# Designing a minibinder for a Rhodobacterales GreA/GreB domain protein

The target is a transcription elongation factor GreA/GreB C-terminal domain-containing protein from Rhodobacterales.

Target sequence: MSNIRRPLETSVDTHGKTTQLPAKVPPFSGAISDQEHQQLQRHLRQCETGRRPSTPLITALLKRKIFGARVLDTVQVCDAVTGGSVVSYTIDGGPERSGLLVHRARPGVGGGVIPVSSVLGATLIGMRAGEEAPLLCEDGTTATLCVSHVSPAA

Starting binder: NEAEELIKFIRRLLRMAKKNKNLSIDELELIKFIAEEAENRFKRIKGVSKKEKKEFKKLFKKLMKELKRRLKKKQ

Predicted starting complex, target first:
Amino acid sequence: MSNIRRPLETSVDTHGKTTQLPAKVPPFSGAISDQEHQQLQRHLRQCETGRRPSTPLITALLKRKIFGARVLDTVQVCDAVTGGSVVSYTIDGGPERSGLLVHRARPGVGGGVIPVSSVLGATLIGMRAGEEAPLLCEDGTTATLCVSHVSPAA
Amino acid sequence: NEAEELIKFIRRLLRMAKKNKNLSIDELELIKFIAEEAENRFKRIKGVSKKEKKEFKKLFKKLMKELKRRLKKKQ
Repeated sequence: MSNIRRPLETSVDTHGKTTQLPAKVPPFSGAISDQEHQQLQRHLRQCETGRRPSTPLITALLKRKIFGARVLDTVQVCDAVTGGSVVSYTIDGGPERSGLLVHRARPGVGGGVIPVSSVLGATLIGMRAGEEAPLLCEDGTTATLCVSHVSPAA
Repeated sequence: NEAEELIKFIRRLLRMAKKNKNLSIDELELIKFIAEEAENRFKRIKGVSKKEKKEFKKLFKKLMKELKRRLKKKQ
């Protein structure tokens, strides 16, 4: 039974829980602070209102963190990646890299800056040293992202 | 054209799901979640042609079927 002739009649509200896709969000074992949770929601709002160009990949990653992560007091998650963290990581066991996660990145800022609202940044949020996660690249390939070290946010 | 971009995007996900035989359960679940986000966006677009709707629906069904099959195998 196709329902494609009803563009938006089966709006998110008709299914009751489509806007709550997060109830079936893929497991994410990390935790984030209340402050980081609020910042991620701001990013998602910017993506959804069209103020920032975004792909379904970035939006889905943000939603996974917003709705799938545990929200804890900042003291309880001081060892987890957040905006302001300096993170050391590898991709597929390659050379170690590091970068500073930022909620706002300016054009032309060189290497060492990772926007939170990027595939890499959104994947890193909430991870701790020793953790791995899939990194889905925009070219359709996958890699394994491994975090080796996290410096606390200033 | 946003509809065309989402059709291209879902096609890339389908290619990945078929080509990469080593996707983990976590990766398959994530791809499924991303595909559902793409569907939600597609449904909100105004003025999508009948041809575009048919193409997206076809690709989405193929992708979800492939993901379901692969997730079942790992369970």

All structures and binding effects here come from computation, not from experiment.

## R41V

With R41V, in the binder's second helix, predicted affinity fell. The arginine had hydrogen-bonded to the target's S54, T55 and T59 and rested against P56, whereas valine, probably too short to reach, made no lasting contact. Binder E37 gained a hydrogen bond to T59 but also came near the target's like-charged E48.

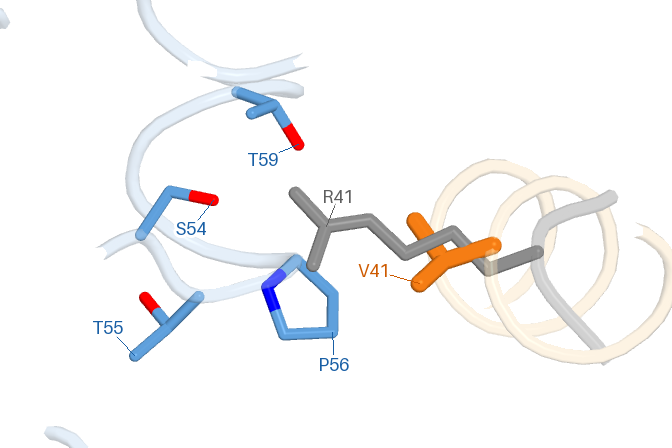
R41V beside target S54, T55, P56 and T59, with the old side chain gray, the new one orange and target residues blue. Only one of the repeated predictions is pictured each time, with dashes for its possible hydrogen bonds; the text goes by what most predictions agree on, which may be fewer bonds.

## E37W

Substituting E37W, in the same helix, made the binder much less likely to bind, by the model. The glutamate had lain against target P56 and T59 and formed a salt bridge with K63. Tryptophan is bulky and uncharged, and the variant could not be placed reliably, so its contacts are unknown.

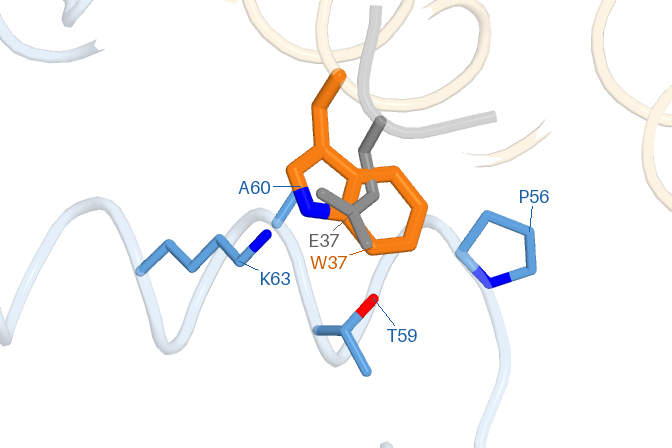
E37W with target P56, T59, A60 and K63.

## E37N

E37N was predicted to be harmful. Asparagine touched target A60 and hydrogen-bonded to K63 and the P56 backbone, but a neutral amide cannot form a salt bridge, which may explain the decline. Binder A38 also lost contact with P56, and R41 its bonds to S54.

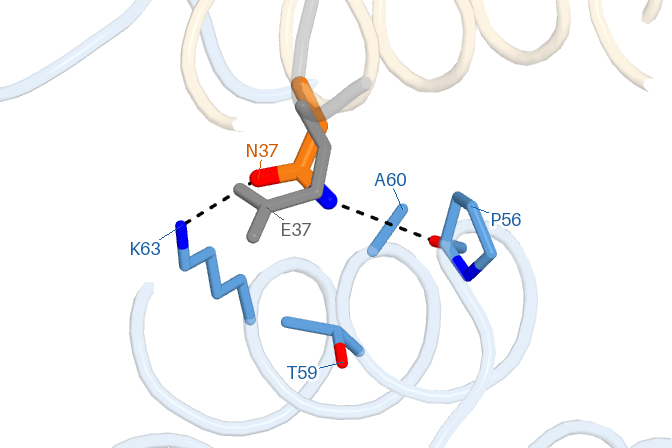
E37N with target P56, T59, A60 and K63.

## F9Q

In the binder's first helix, F9Q weakened the modelled interaction. Glutamine still met target P56, and binder I34 gained a contact there. Proline rings stack well against aromatic faces, so the polar amide was probably a poorer partner.

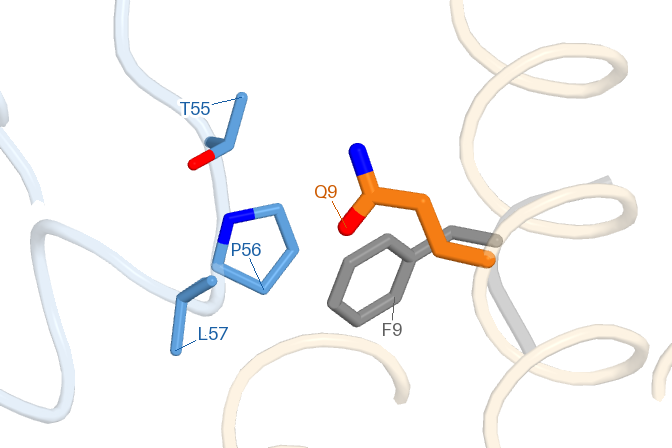
F9Q with target T55, P56 and L57.

## R41Q

Predicted affinity rose with R41Q. Glutamine gave up the arginine's hydrogen bonds but, unlike valine, stayed against target P56, which binder I34 now touched too. Those bonds were evidently dispensable. Keeping enough reach while shedding a positive charge may have helped, though the contacts do not settle this. The variant became the parent.

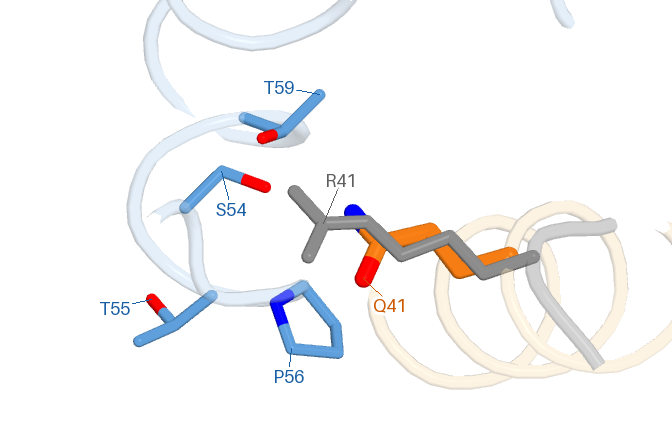
R41Q with target S54, T55, P56 and T59.

## I34M

The second-helix substitution I34M was expected to reduce affinity sharply. Isoleucine had nestled against P56, L57 and A60 of a target helix. Methionine kept only L57 and reached toward L136 in a strand, while binder E37 lost contact with A60. The compact, branched side chain seemed to fit this patch better than a flexible one.

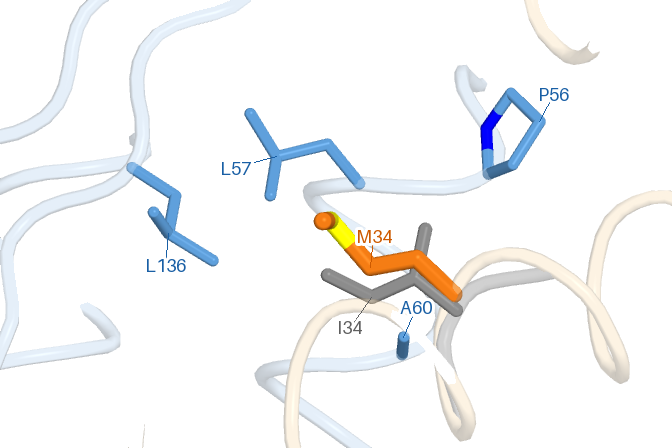
I34M with target P56, L57, A60 and L136.

## M16F

M16F, in the first helix, made the modelled interaction far weaker. Methionine had touched target G140 and T142, and phenylalanine kept these while adding L136 and T141. The contacts alone do not explain the result, although a rigid ring may adapt poorly to this strand surface.

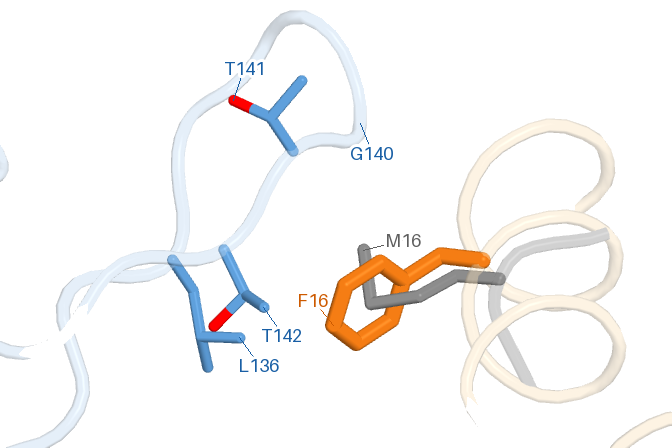
M16F with target L136, G140, T141 and T142.

## E37A

Predicted affinity fell steeply with E37A. Alanine retained target P56 but lost T59, A60 and the K63 salt bridge, and binder I34 and Q41 both came away from P56. Together with the tryptophan and asparagine variants, this suggested that the position needed glutamate's reach and charge.

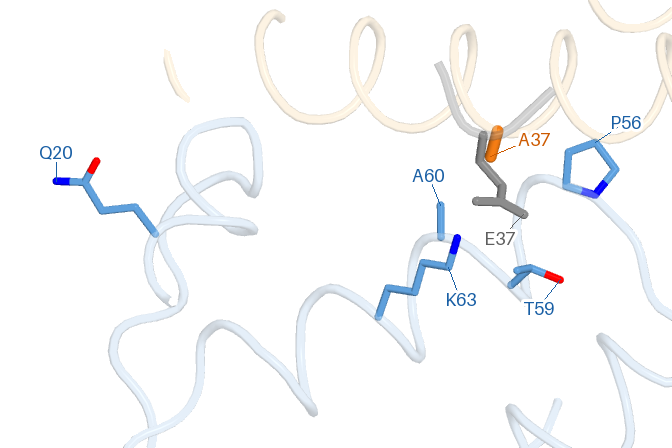
E37A with target Q20, P56, T59, A60 and K63.

## F9V

By the model, F9V left the binder much less likely to bind. Valine still touched target P56, and binder R12 gained a contact with G140. Since polar glutamine and nonpolar valine both fell short, the broad aromatic face probably mattered more than hydrophobicity alone.

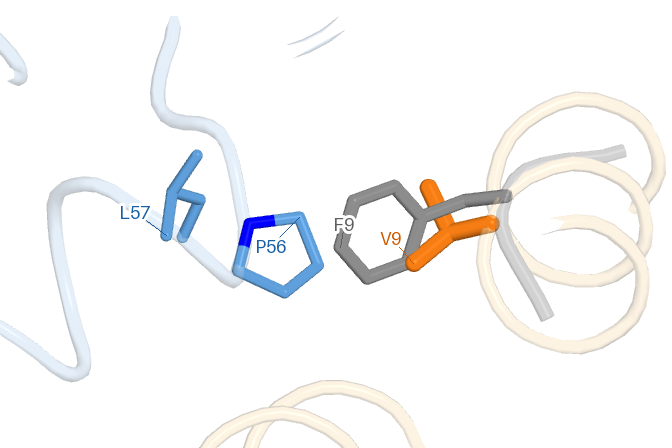
F9V with target P56 and L57.

## I34L

I34L was predicted to be very harmful. Leucine kept target L57 and A60 but, like methionine, exchanged P56 for L136. The binder settled differently: its M16 reached L136 and Q41 reached T59, while F33 lost K24 and A60, and E37 lost P56. Leucine and isoleucine are isomers, so the position of the branch appeared to be decisive.

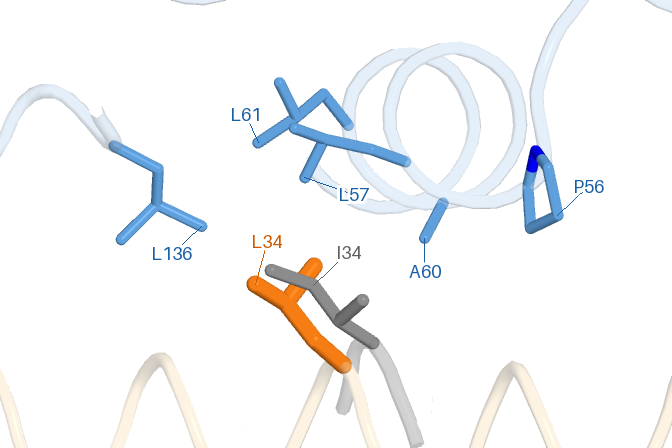
I34L with target P56, L57, A60, L61 and L136.

## A38N

The modelled interaction got weaker with A38N, in the second helix. Alanine had sat against target P56, which asparagine only grazed as the binder moved. Binder M16, D26 and E27 gained contacts on the target's strands, but L30 lost L136 and F33 lost K24 and V25. There may have been too little room for the larger side chain.

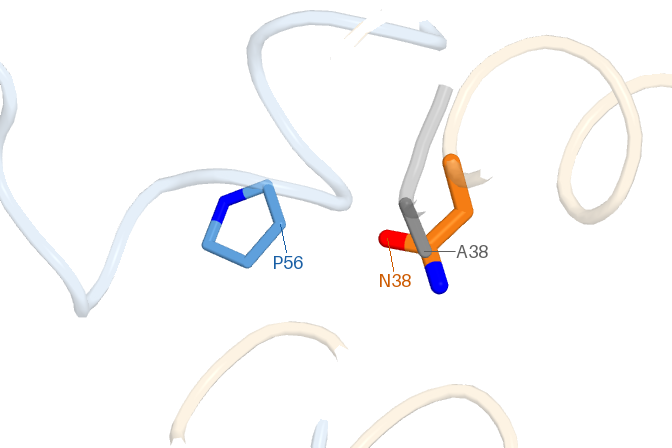
A38N with target P56.

## A38Q

A38Q was expected to reduce affinity greatly. With glutamine replacing the alanine beside target P56, the model found no dependable binding arrangement. This again suggested a tight space, though there were no contacts to confirm it.

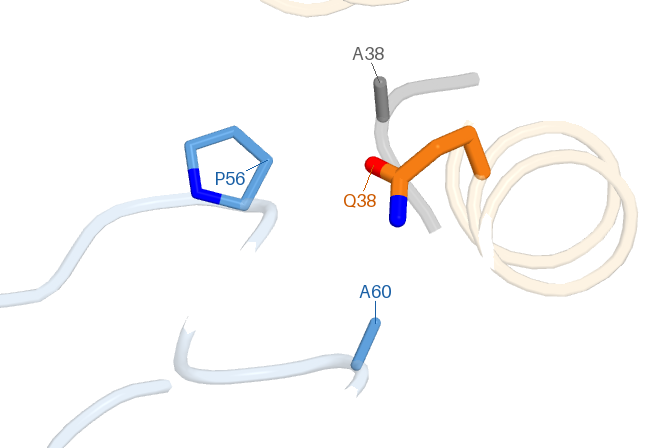
A38Q with target P56 and A60.

## E29D

E29D, early in the second helix, left predicted affinity essentially unchanged. Both acids merely brushed P26 in a target loop, so shortening the side chain probably had little to disturb. The parent was kept.

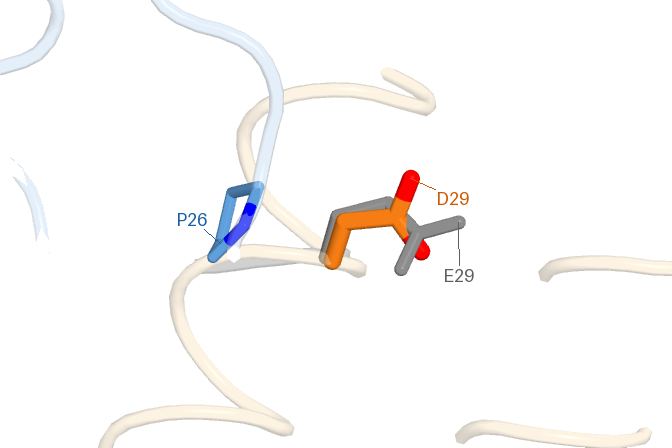
E29D with target P26.

## R12K

In the first helix, R12K was predicted to be harmless. Lysine preserved the positive charge and, like arginine, made only glancing contact with target E138. With no clear gain, the parent retained R12.

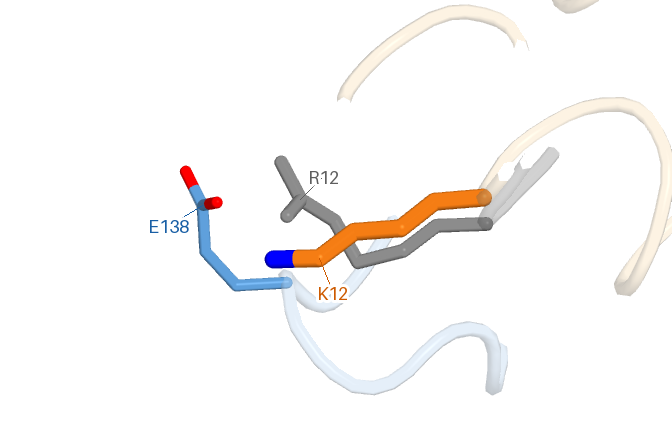
R12K with target E138.

## L13Y

The neighbouring substitution L13Y strengthened the modelled interaction. Leucine had made no consistent contact with the target. Tyrosine lay against G140 and hydrogen-bonded to the C137 backbone. Its length and hydroxyl probably let it reach exposed main chain, and glycine, having no side chain, allows a ring to approach closely. This variant became the parent, carrying R41Q with it.

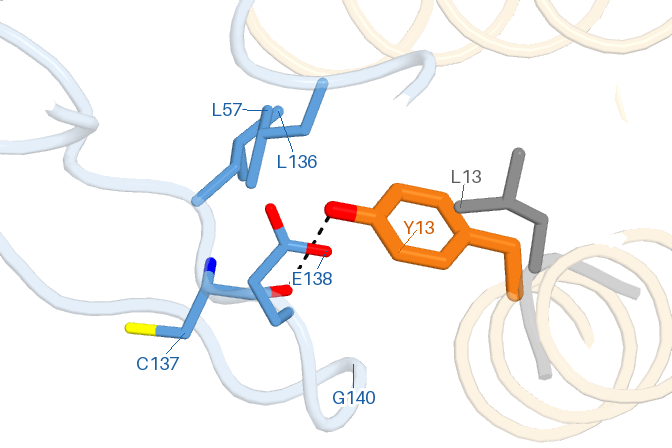
L13Y with target L57, L136, C137, E138 and G140.

## E29M

With E29M, the binder was about as likely to bind as the parent, by the model. Methionine exchanged the faint contact with target P26 for one with P27. Neither charge nor added nonpolar surface seemed important here, and the substitution was not kept.

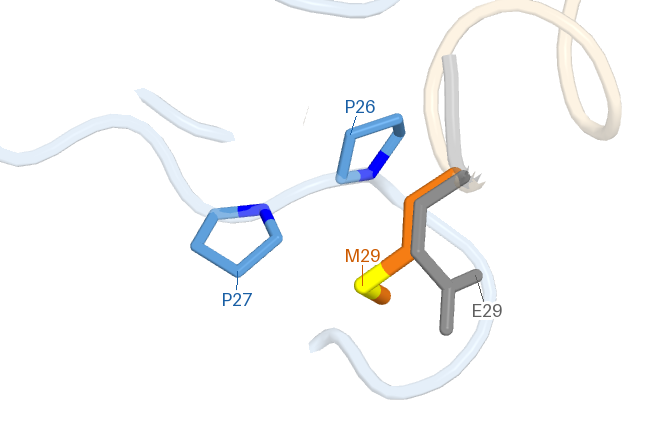
E29M with target P26 and P27.

## L23Q

L23Q, in the loop between the binder's helices, had little effect on predicted affinity. Leucine had only skimmed target T142, and glutamine formed no persistent contact, consistent with a peripheral position. Binder E27 gained L136 while I34 lost P56, so that contact alone was no sure guide to the outcome. The parent stayed.

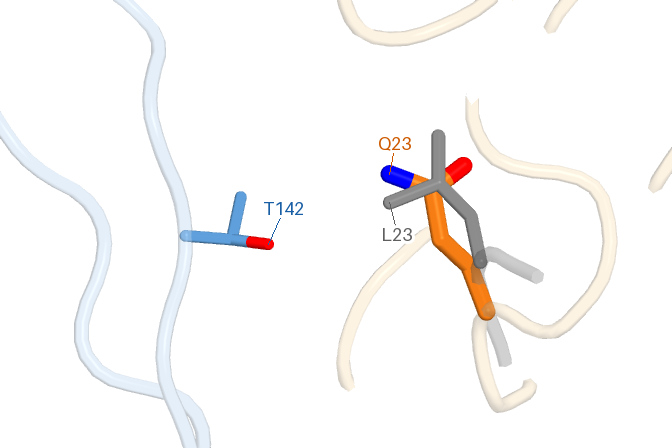
L23Q with target T142.

## R12A

The modelled interaction held about level with R12A. In this parent, arginine hydrogen-bonded to the target's E138 backbone and leaned on D139, whereas alanine just grazed D139 and G140. The lost bond apparently contributed little, perhaps because water competes well at an exposed loop. The substitution was not carried forward.

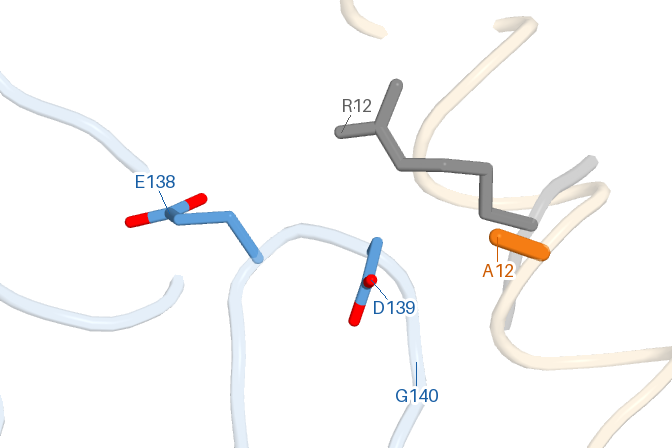
R12A with target E138, D139 and G140.

## The final design

The best design combined R41Q and L13Y. Its predicted affinity was far higher than that of the starting binder, and its interface was modelled with confidence.

Final binder: NEAEELIKFIRRYLRMAKKNKNLSIDELELIKFIAEEAENQFKRIKGVSKKEKKEFKKLFKKLMKELKRRLKKKQ

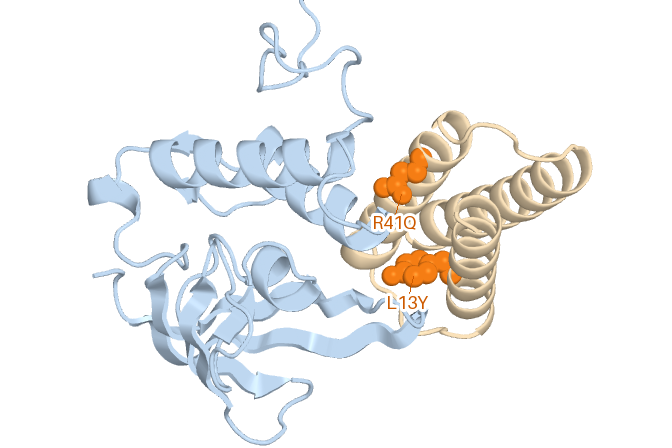
The final complex, with the target pale blue, the binder pale orange and side chains that differ from the start as orange spheres.

## What the target wants from a binder

The predictions favor a close fit around the target helix running from P56 to R64. Binder L6, F9, I34, E37, A38 and Q41 all gathered around P56. The preferred side chains were an aromatic ring at 9, isoleucine at 34, a small residue at 38 and a glutamate at 37 to pair with target K63. At 41, glutamine, which hydrogen-bonded to target T59 in the final model, was favored over arginine and valine.

On the target's strands, the predictions favor tyrosine at binder position 13, reaching the C137 backbone and G140, and methionine over phenylalanine at 16. Binder F33 lay between the target's A23–P26 loop and its helix, L30 touched L61 and L136, E27 touched P134, and N20 hydrogen-bonded to T142. These residues and L6 were never substituted, so their importance is inferred from contacts alone.

Binder positions 12, 23 and 29 tolerated the substitutions tried. The changes to avoid, by the model, are removing the ring at 9 or the charge at 37, enlarging 38, shortening 41 to valine, adding a phenyl ring at 16 and reshaping 34, even to leucine.